Mutating an antibody Fv against a Pseudomonas DUF2496 domain-containing protein

Target, the Pseudomonas DUF2496 domain-containing protein: MSESRELALSIALEAVLCAARSLSVDVDELRDRAIEMLMIVPSNVSPAVAQAIDEIDEATNSLDYKRPS

Starting Fv, numbered sequentially along each chain: VH: QVQLVESGGGVVQPGRSLRLSCAASGFTFSKYFMHWVRQAPGKGLEWVAVILKYLGSTYYTDSVKGRFTISRDNSKNTLYLQMNTLRAEDTAVYYCARQGAWERGRRLLNMDVWGKGTTVTVSS VL: DIQMTQSPSSLSASVGDRVTITCRASQSIGYYLNWYQQKPGKAPKLLIYAADNLESGVPSRFSGSGSGTDFTLTISSLQPEDFATYYCQQGLQVPPTFGGGTKVEIK

Backbone model:
């Protein structure tokens, strides 16, 4: 996967999470629900699941750092 | 203090049923995934079942599917394992286990609190 | 299901020895590997989560390492209270499977 596509996907994920928070969704609970779903996907995709969990957690934590008071 | 206490074990004949209970205290029970893990005499640990916290979905090891049912009652802080059509190979110590929460250090499917276990013996 | 192969199945060592136990997953699990200690007649106790994070109250002589498929638990200076069976367990996906265990006996 190219660097530009990886950056685009990271920005897209952060934008979707930021939009969810602006709609008053609890993004910490959203992250926990997404991780729950990833724990039960077929085992043949396990390497991608570990990375996907880390990406979701990083993007969620990035929203908290960047939030204006 | 965080504590899990199992009960309901005993000696039963094959084909009979037992219901195990696990009383939880010292933490917000509804916020945690809960597991059953068993250990046959002289053998290693075998995961049995989990109940998820958000959708209440349940998952089982293949050898107990269709026979065992995990459930929880959050108002009583109690986890259950209904064991039907018991077989000799179900003989084990059954442990109740709490899954550690993600926000406490990237804890995923790790069992951070265990009960002392309850013994189930299936024999004719 | 992800199979966990643990070795050795048993070992004998002297107090003060460095002990190493290995665990291999049948497919990559990232760093989501847990280690448990179980003493005779007692429930298991979580030692290490996420490959190398010590659970609260676990002595610093315990350490974990590895990622992907190959993982190691090390006891840097074996103590008499470390006589136990140790289990690895993949913590990435349901079903969370255990290794076969390693019984550590002190000479």

All structures and binding outcomes here are computed predictions, not measurements.

1. With heavy-chain Y54→S + heavy-chain R104→Y + light-chain D52→S, the binder was predicted to bind worse than the starting design. Y54, in CDR-H2, had lain against target E29, D32, R33 and E36 along one helix, whereas R104 and D52 had no steady contacts. Losing the ring may have mattered, but the variant could not be placed reliably and no mutation could be singled out. The starting design was kept.

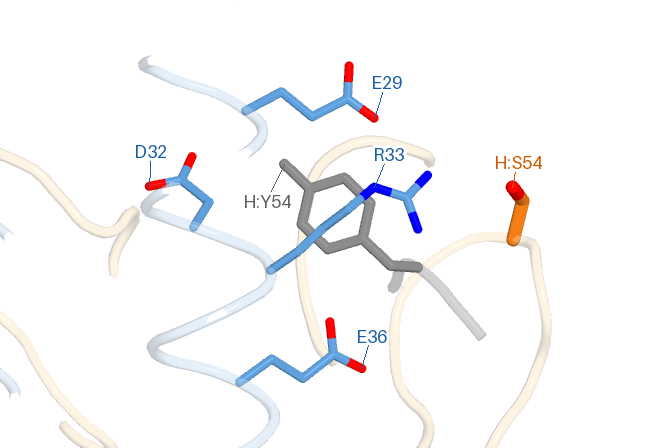
Heavy-chain Y54→S laid onto the earlier pose beside target E29, D32, R33 and E36, with the old side chain gray, the new one orange and target residues blue. These views use one predicted model apiece and draw its polar contacts as dashes; the discussion ignores those that don't recur across predictions.

2. The heavy-chain R107→I + heavy-chain L108→G + light-chain V94→I variant, modelled with the target, was seemingly a stronger binder. In CDR-H3, R107 had found no steady partner, but isoleucine settled against target I35, I53 and D57, plausibly because a branched hydrocarbon suits the two target isoleucines. G108 gave up most of the leucine's contact with target M39. Light-chain I94 kept the backbone hydrogen bond to M39 but no longer touched target I40. Meanwhile heavy-chain W102 traded target I53 and D57 for R31 and D32, and heavy-chain K53 gained a salt bridge to D32. All three mutations were carried forward, their separate shares unknown.

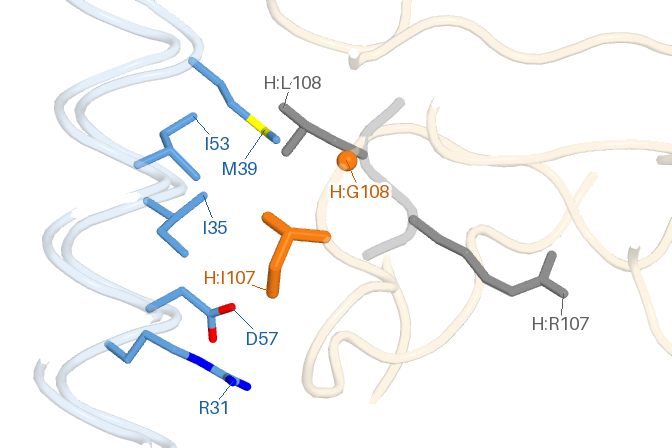
Heavy-chain R107→I + L108→G with target R31, I35, M39, I53 and D57.

3. Heavy-chain R104→Y, on its own, seemed to help predicted binding. In the best design so far, this CDR-H3 arginine rested only on target N61. Tyrosine extended the contact to target D57 and E58 and hydrogen-bonded to E58. An acidic surface might seem to call for arginine, but a broad ring with a polar tip apparently fitted this stretch of helix better. Y104 was carried forward.

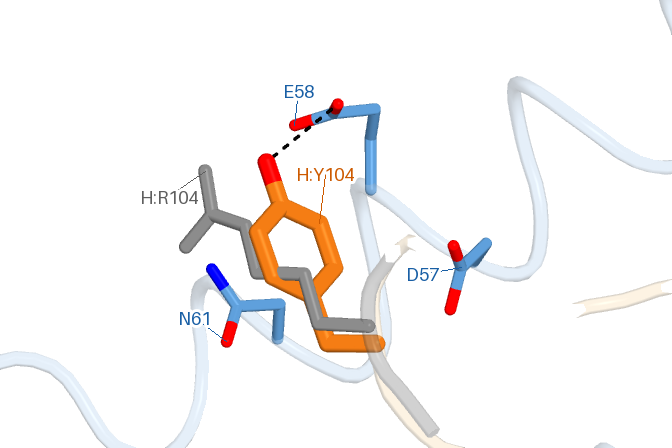
Heavy-chain R104→Y with target D57, E58 and N61.

4. Introducing light-chain Q93→L left the predicted affinity about unchanged. This CDR-L3 glutamine had hydrogen-bonded to the backbone of target L38 and V41, where the helix runs into a loop, and touched V49. Leucine cannot make those bonds, and lay instead against target M39, S43, S46 and V49, while light-chain Q27 lost its bond to the S43 backbone. Added packing seems to have offset the lost polar contacts. The mutation was not kept.

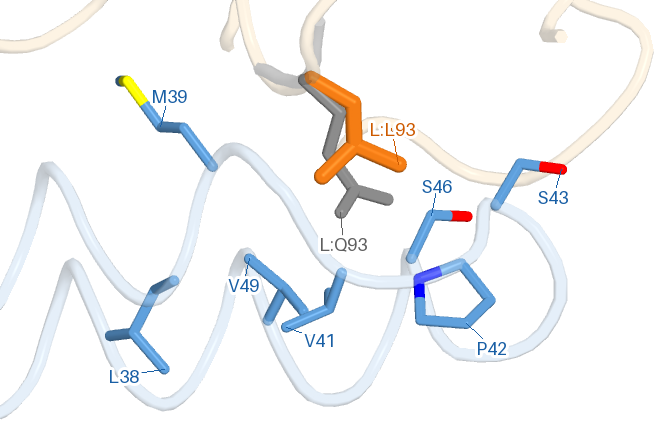
Light-chain Q93→L with target L38, M39, V41, S43, S46 and V49.

5. With heavy-chain Y104→L + heavy-chain I107→L + light-chain G30→V, the binder was expected to bind far worse than the best design so far. No dependable pose emerged. Leucine at 104 could not reproduce the tyrosine's hydrogen bond to target E58, leucine at 107 changed the shape presented to target I35 and I53, and valine added bulk where the CDR-L1 glycine had grazed target A50. Any of these could have contributed, and all were dropped.

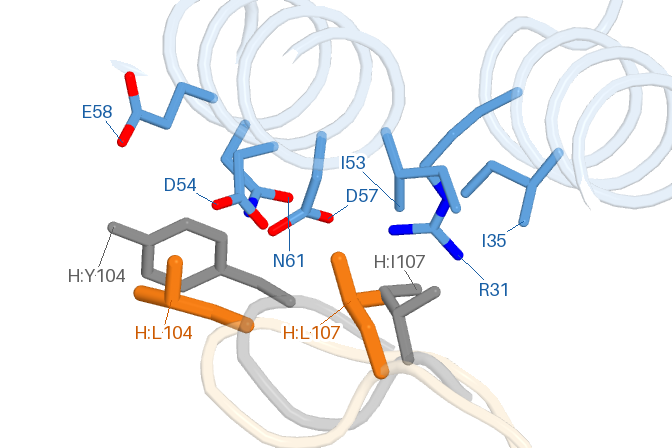
Heavy-chain I107→L + Y104→L with target I35, I53, D57, E58 and N61.

6. The heavy-chain E103→W + heavy-chain Y104→N + light-chain I94→K variant came out of modelling as a much weaker binder, again without a trustworthy pose. E103 had only brushed target R31 and D57, so tryptophan put a large ring at the margin of the interface. Asparagine removed the ring lying on target D57, E58 and N61, and lysine brought a charge beside the backbone bond to target M39. The causes could not be separated, and the variant was discarded.

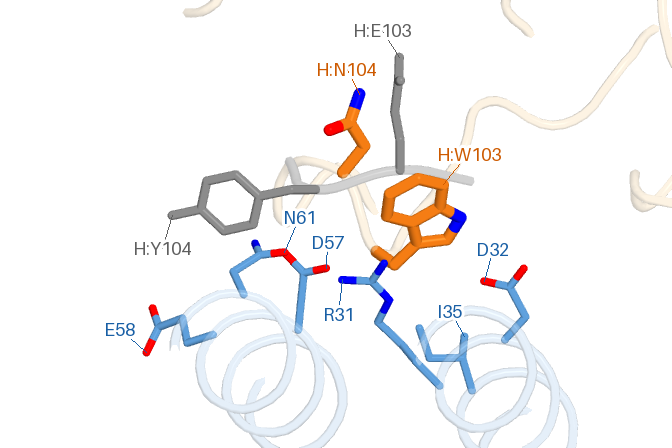
Heavy-chain Y104→N + E103→W with target R31, D32, D57, E58 and N61.

7. Heavy-chain K53→Y + heavy-chain L109→T + light-chain G30→P appeared to hurt predicted binding badly. K53 had shared a backbone hydrogen bond with target E36 and supplied a positive charge beside an acidic helix, while L109 had covered target M39. The mutations removed that charge, shrank the hydrophobic cover and put a rigid proline into CDR-L1. With no reliable pose these remained only possible explanations, and nothing was kept.

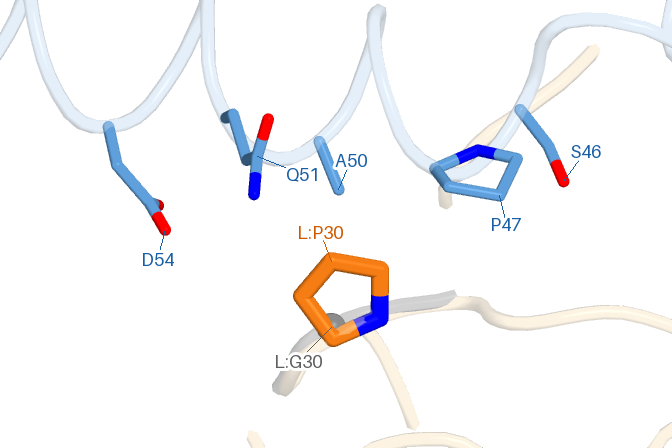
Light-chain G30→P laid onto the earlier pose near target S46, P47, A50, Q51 and D54.

8. Introducing heavy-chain L52→W made little difference to the computed affinity. Like the leucine, tryptophan lay against target E36, and it added a hydrogen bond, as did heavy-chain S57 and Y59. However, heavy-chain F33 came away from E36, and the light chain lost contacts with target S43 and V49. Extra bonds around one glutamate evidently need not bring a net gain. L52 stayed.

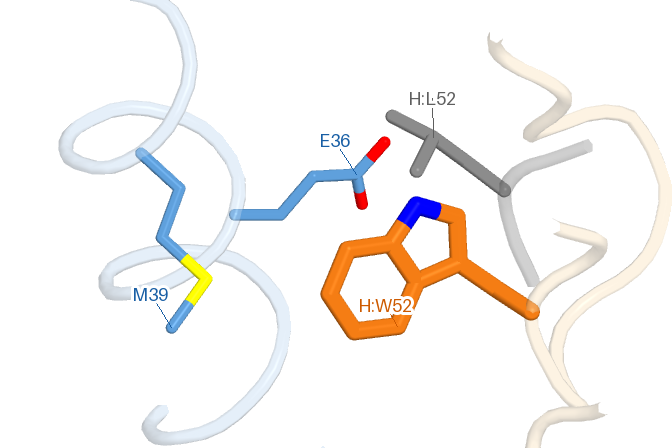
Heavy-chain L52→W with target E36 and M39.

9. With heavy-chain F33→Y + heavy-chain Y104→R + light-chain Q93→L, the binder was predicted to bind about as well as the best design so far. In CDR-H1, Y33 kept the ring contact with target E36 and added a hydrogen bond. R104 fell back to touching only target N61, and L93 packed as it had in variant 4. Since tyrosine at 104 had helped by itself, the other mutations may have compensated for its loss. None was adopted.

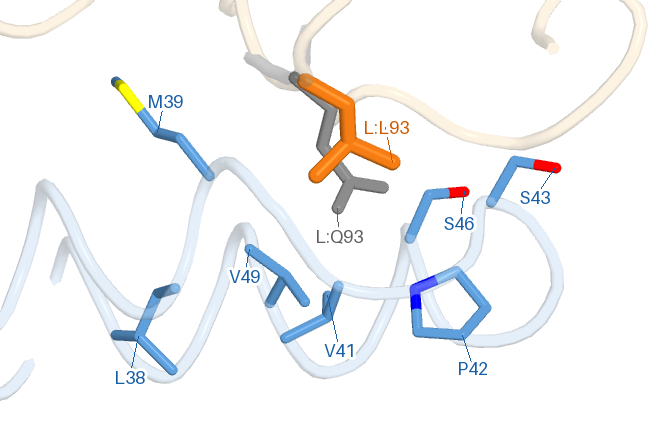
Light-chain Q93→L with target L38, M39, V41, S43, S46 and V49.

10. The heavy-chain Y54→H + heavy-chain Y104→S + light-chain Q93→H variant was, as modelled, a far weaker binder. H54 retained only target R33 from the tyrosine's broad footprint. S104 hydrogen-bonded to target N61 but left D57 and E58, and neighbouring heavy-chain G105 lost its backbone bond to D57. H93 exchanged the glutamine's bonds to the target backbone for one to S46, while light-chain S28 lost hold of target S46 and P47. Thinning several patches at once probably explained the drop, and the variant was rejected.

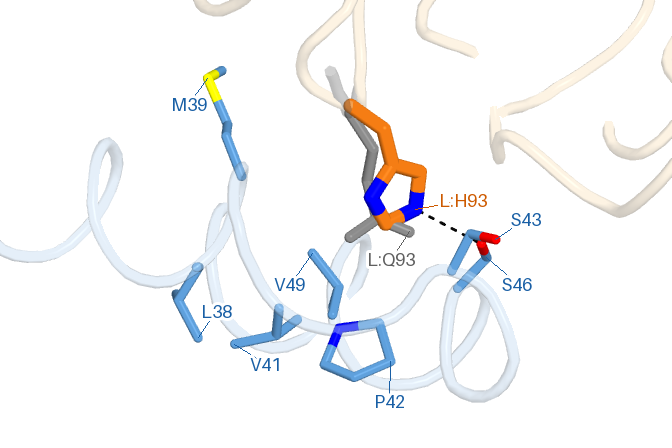
Light-chain Q93→H with target L38, V41, S43, S46 and V49.

11. Heavy-chain F33→S + heavy-chain Y54→S + light-chain Q93→L seemed to improve predicted binding. S33 scarcely reached target E36, but S54 hydrogen-bonded to target E29, with backbone hydrogen bonds involving R33 and E36. Alongside it, heavy-chain K53 gained a salt bridge to E29 and heavy-chain L55 picked up target M37. L93 again lay on target M39, S43, S46 and V49. Removing both rings may have let CDR-H2 sit more snugly on the helix, although Y54→S had also been part of the weaker variant 1, so any benefit may depend on its surroundings. All three were carried forward.

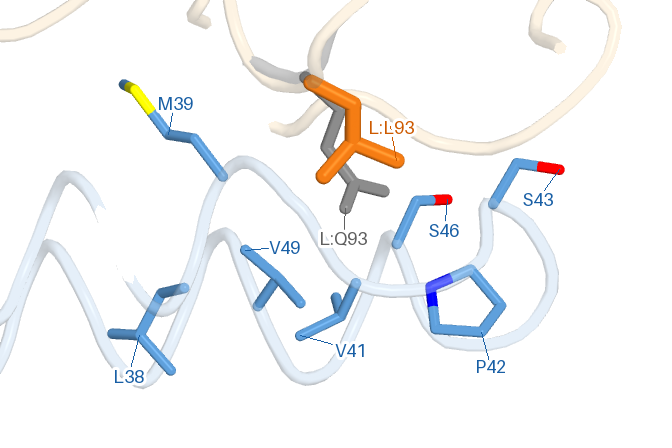
Light-chain Q93→L with target L38, M39, V41, S43, S46 and V49.

12. Introducing light-chain Y31→A left the expected affinity essentially where it was. This CDR-L1 tyrosine had both packed against target D54 and hydrogen-bonded to it, and alanine made no steady contact. The interaction looked useful but appeared dispensable, perhaps because light-chain Y32 also bonded to D54. The best design so far kept Y31.

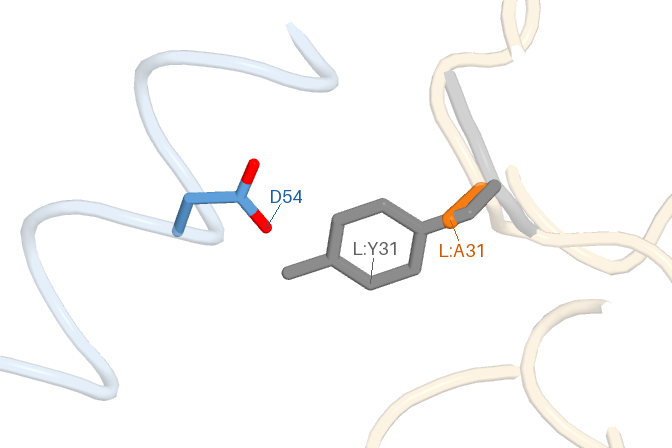
Light-chain Y31→A with target D54.

13. With heavy-chain E103→D, the binder was predicted to bind much as before. Both acids made only glancing contact with target R31 and D57. Shortening a side chain so weakly engaged, while keeping its charge, presumably gave the target little to respond to. E103 was retained.

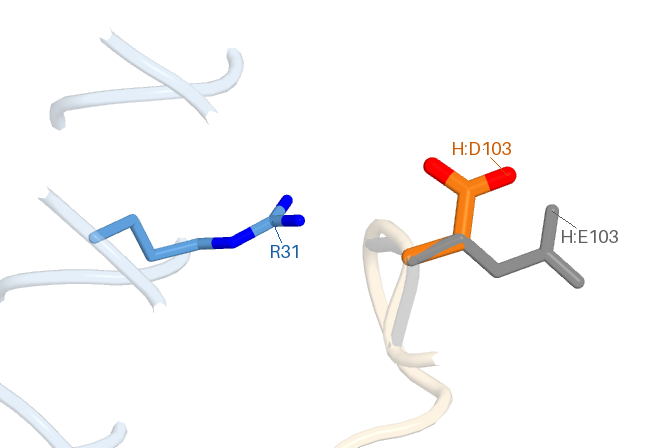
Heavy-chain E103→D with target R31.

14. The heavy-chain L55→G + heavy-chain I107→N + light-chain I94→V variant was modelled as a much weaker binder. Glycine gave up nearly all the leucine's contact with target R33, E36 and M37, and the bonding around it changed: heavy-chain K53 lost its salt bridge to target E29, and heavy-chain S54 lost its backbone bonds while gaining another bond to E36. Polar N107 left target I35 and only skimmed I53 and D57. V94 regained target I40, which apparently could not make up for two lost hydrophobic contacts. The variant was set aside.

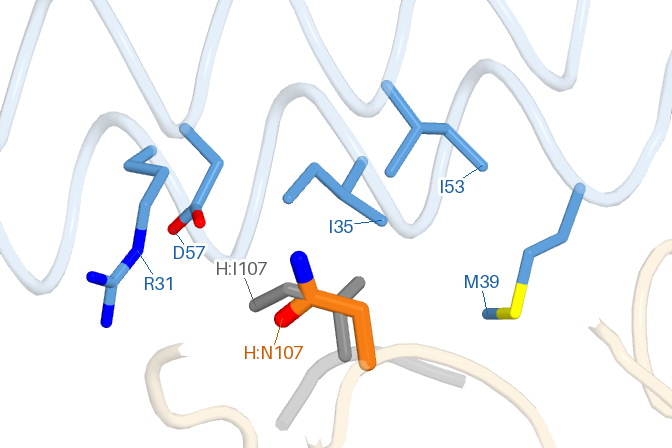
Heavy-chain I107→N with target R31, I35, M39, I53 and D57.

15. Heavy-chain L52→F + I107→N + G108→L seemed to hurt predicted binding. N107 had no steady contact, though L108 and heavy-chain W102 now reached target I53, and both L108 and F52 touched target M39. Heavy-chain K53 again lost its salt bridge to target E29. The drop was less severe than in variant 14, possibly because L55 remained and other side chains partly stood in for I107. Both results were consistent with a preference for isoleucine at 107, though neither isolated it. These mutations were dropped too.

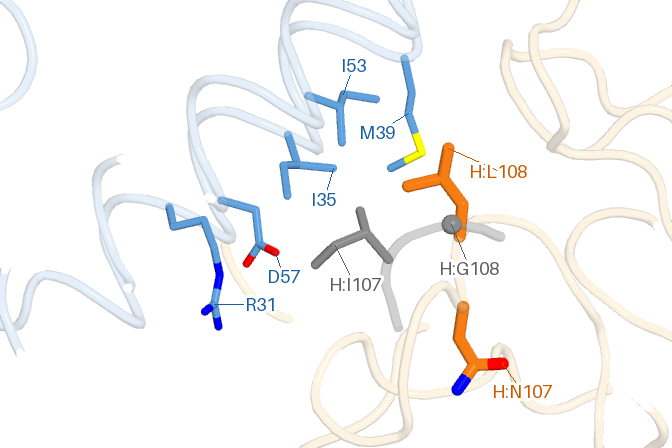
Heavy-chain I107→N + G108→L with target R31, I35, M39, I53 and D57.

16. Introducing heavy-chain Y59→M + heavy-chain L109→Y + light-chain L92→Y sharply decreased the predicted affinity. All three sites had been packing contacts: Y59 on target I40, L109 on target M39, and L92 on target S46, V49 and A50. Tyrosines may have been too bulky for the leucine sites, but no reliable pose was available to show it. The best design so far stood.

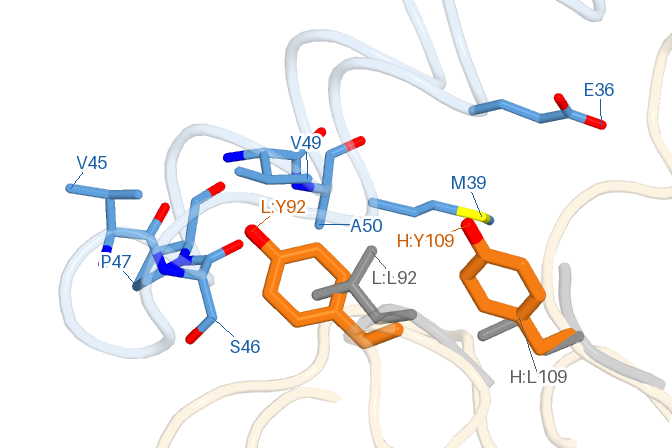
Light-chain L92→Y + heavy-chain L109→Y laid onto the earlier pose near target E36, M39, S46, V49 and A50.

17. With heavy-chain S33→Y + L55→I + G105→S, the binder was expected to bind far worse, and could not be positioned with confidence. Tyrosine at 33 had been tolerated in variant 9, but that was before the CDR-H2 contacts changed. Isoleucine moved the branch point of the side chain lying on target R33, E36 and M37, and serine may have strained CDR-H3 where G105 made a backbone bond to target D57. The cause remained unresolved, and none was kept.

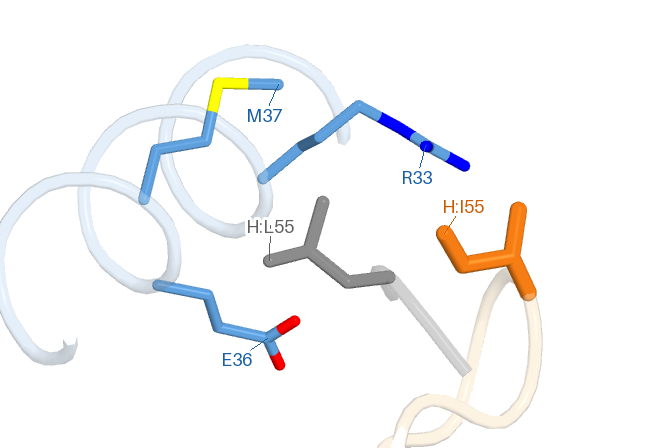
Heavy-chain L55→I laid onto the earlier pose near target R33, E36 and M37.

The best design overall was variant 11, which had a confidently modelled interface and was predicted to bind far better than the start. It carried heavy-chain F33→S + Y54→S + R104→Y + R107→I + L108→G and light-chain Q93→L + V94→I.

Final sequence: VH: QVQLVESGGGVVQPGRSLRLSCAASGFTFSKYSMHWVRQAPGKGLEWVAVILKSLGSTYYTDSVKGRFTISRDNSKNTLYLQMNTLRAEDTAVYYCARQGAWEYGRIGLNMDVWGKGTTVTVSS VL: DIQMTQSPSSLSASVGDRVTITCRASQSIGYYLNWYQQKPGKAPKLLIYAADNLESGVPSRFSGSGSGTDFTLTISSLQPEDFATYYCQQGLLIPPTFGGGTKVEIK

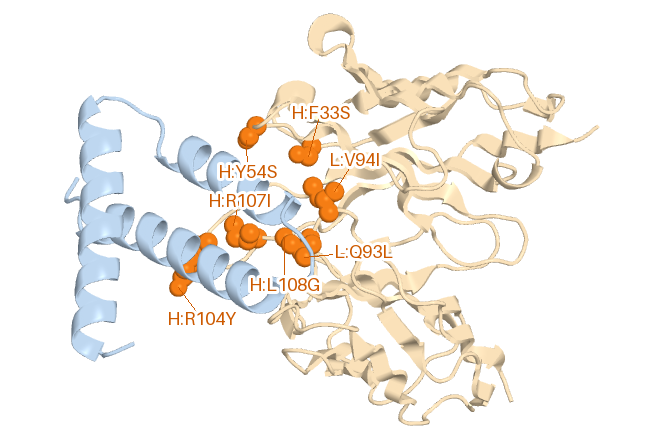
The whole final complex, with the target pale blue, the binder pale orange and side chains that differ from the start as orange spheres.

The predictions favored a binder that covered the hydrophobic residues of both target helices and met the acids beside them with well-placed polar groups. In CDR-H3, that meant isoleucine at heavy-chain 107 against target I35 and I53, W102 and L109 over target M39, and tyrosine at 104 along target D57, E58 and N61. That tyrosine was the only mutation to improve predicted binding by itself. In CDR-H2, the favored arrangement was a positive K53 for target E29 and D32, a small polar S54 (in company with heavy-chain S33) and L55 against target R33, E36 and M37. Light-chain L92 and L93 covered target S46 and V49, with glutamine about as good at 93, while position 94 bonded to M39 through its backbone.

The predictions argued against asparagine at heavy-chain 107, leucine or small polar residues at 104, and replacing heavy-chain L55, L109 or the glycines at heavy-chain 105 and light-chain 30, although all these warnings came from combined mutations. Little changed on enlarging heavy-chain L52, shortening heavy-chain E103 or removing the light-chain Y31 ring, so a hydrogen bond gained or lost was, by itself, a poor guide to predicted binding.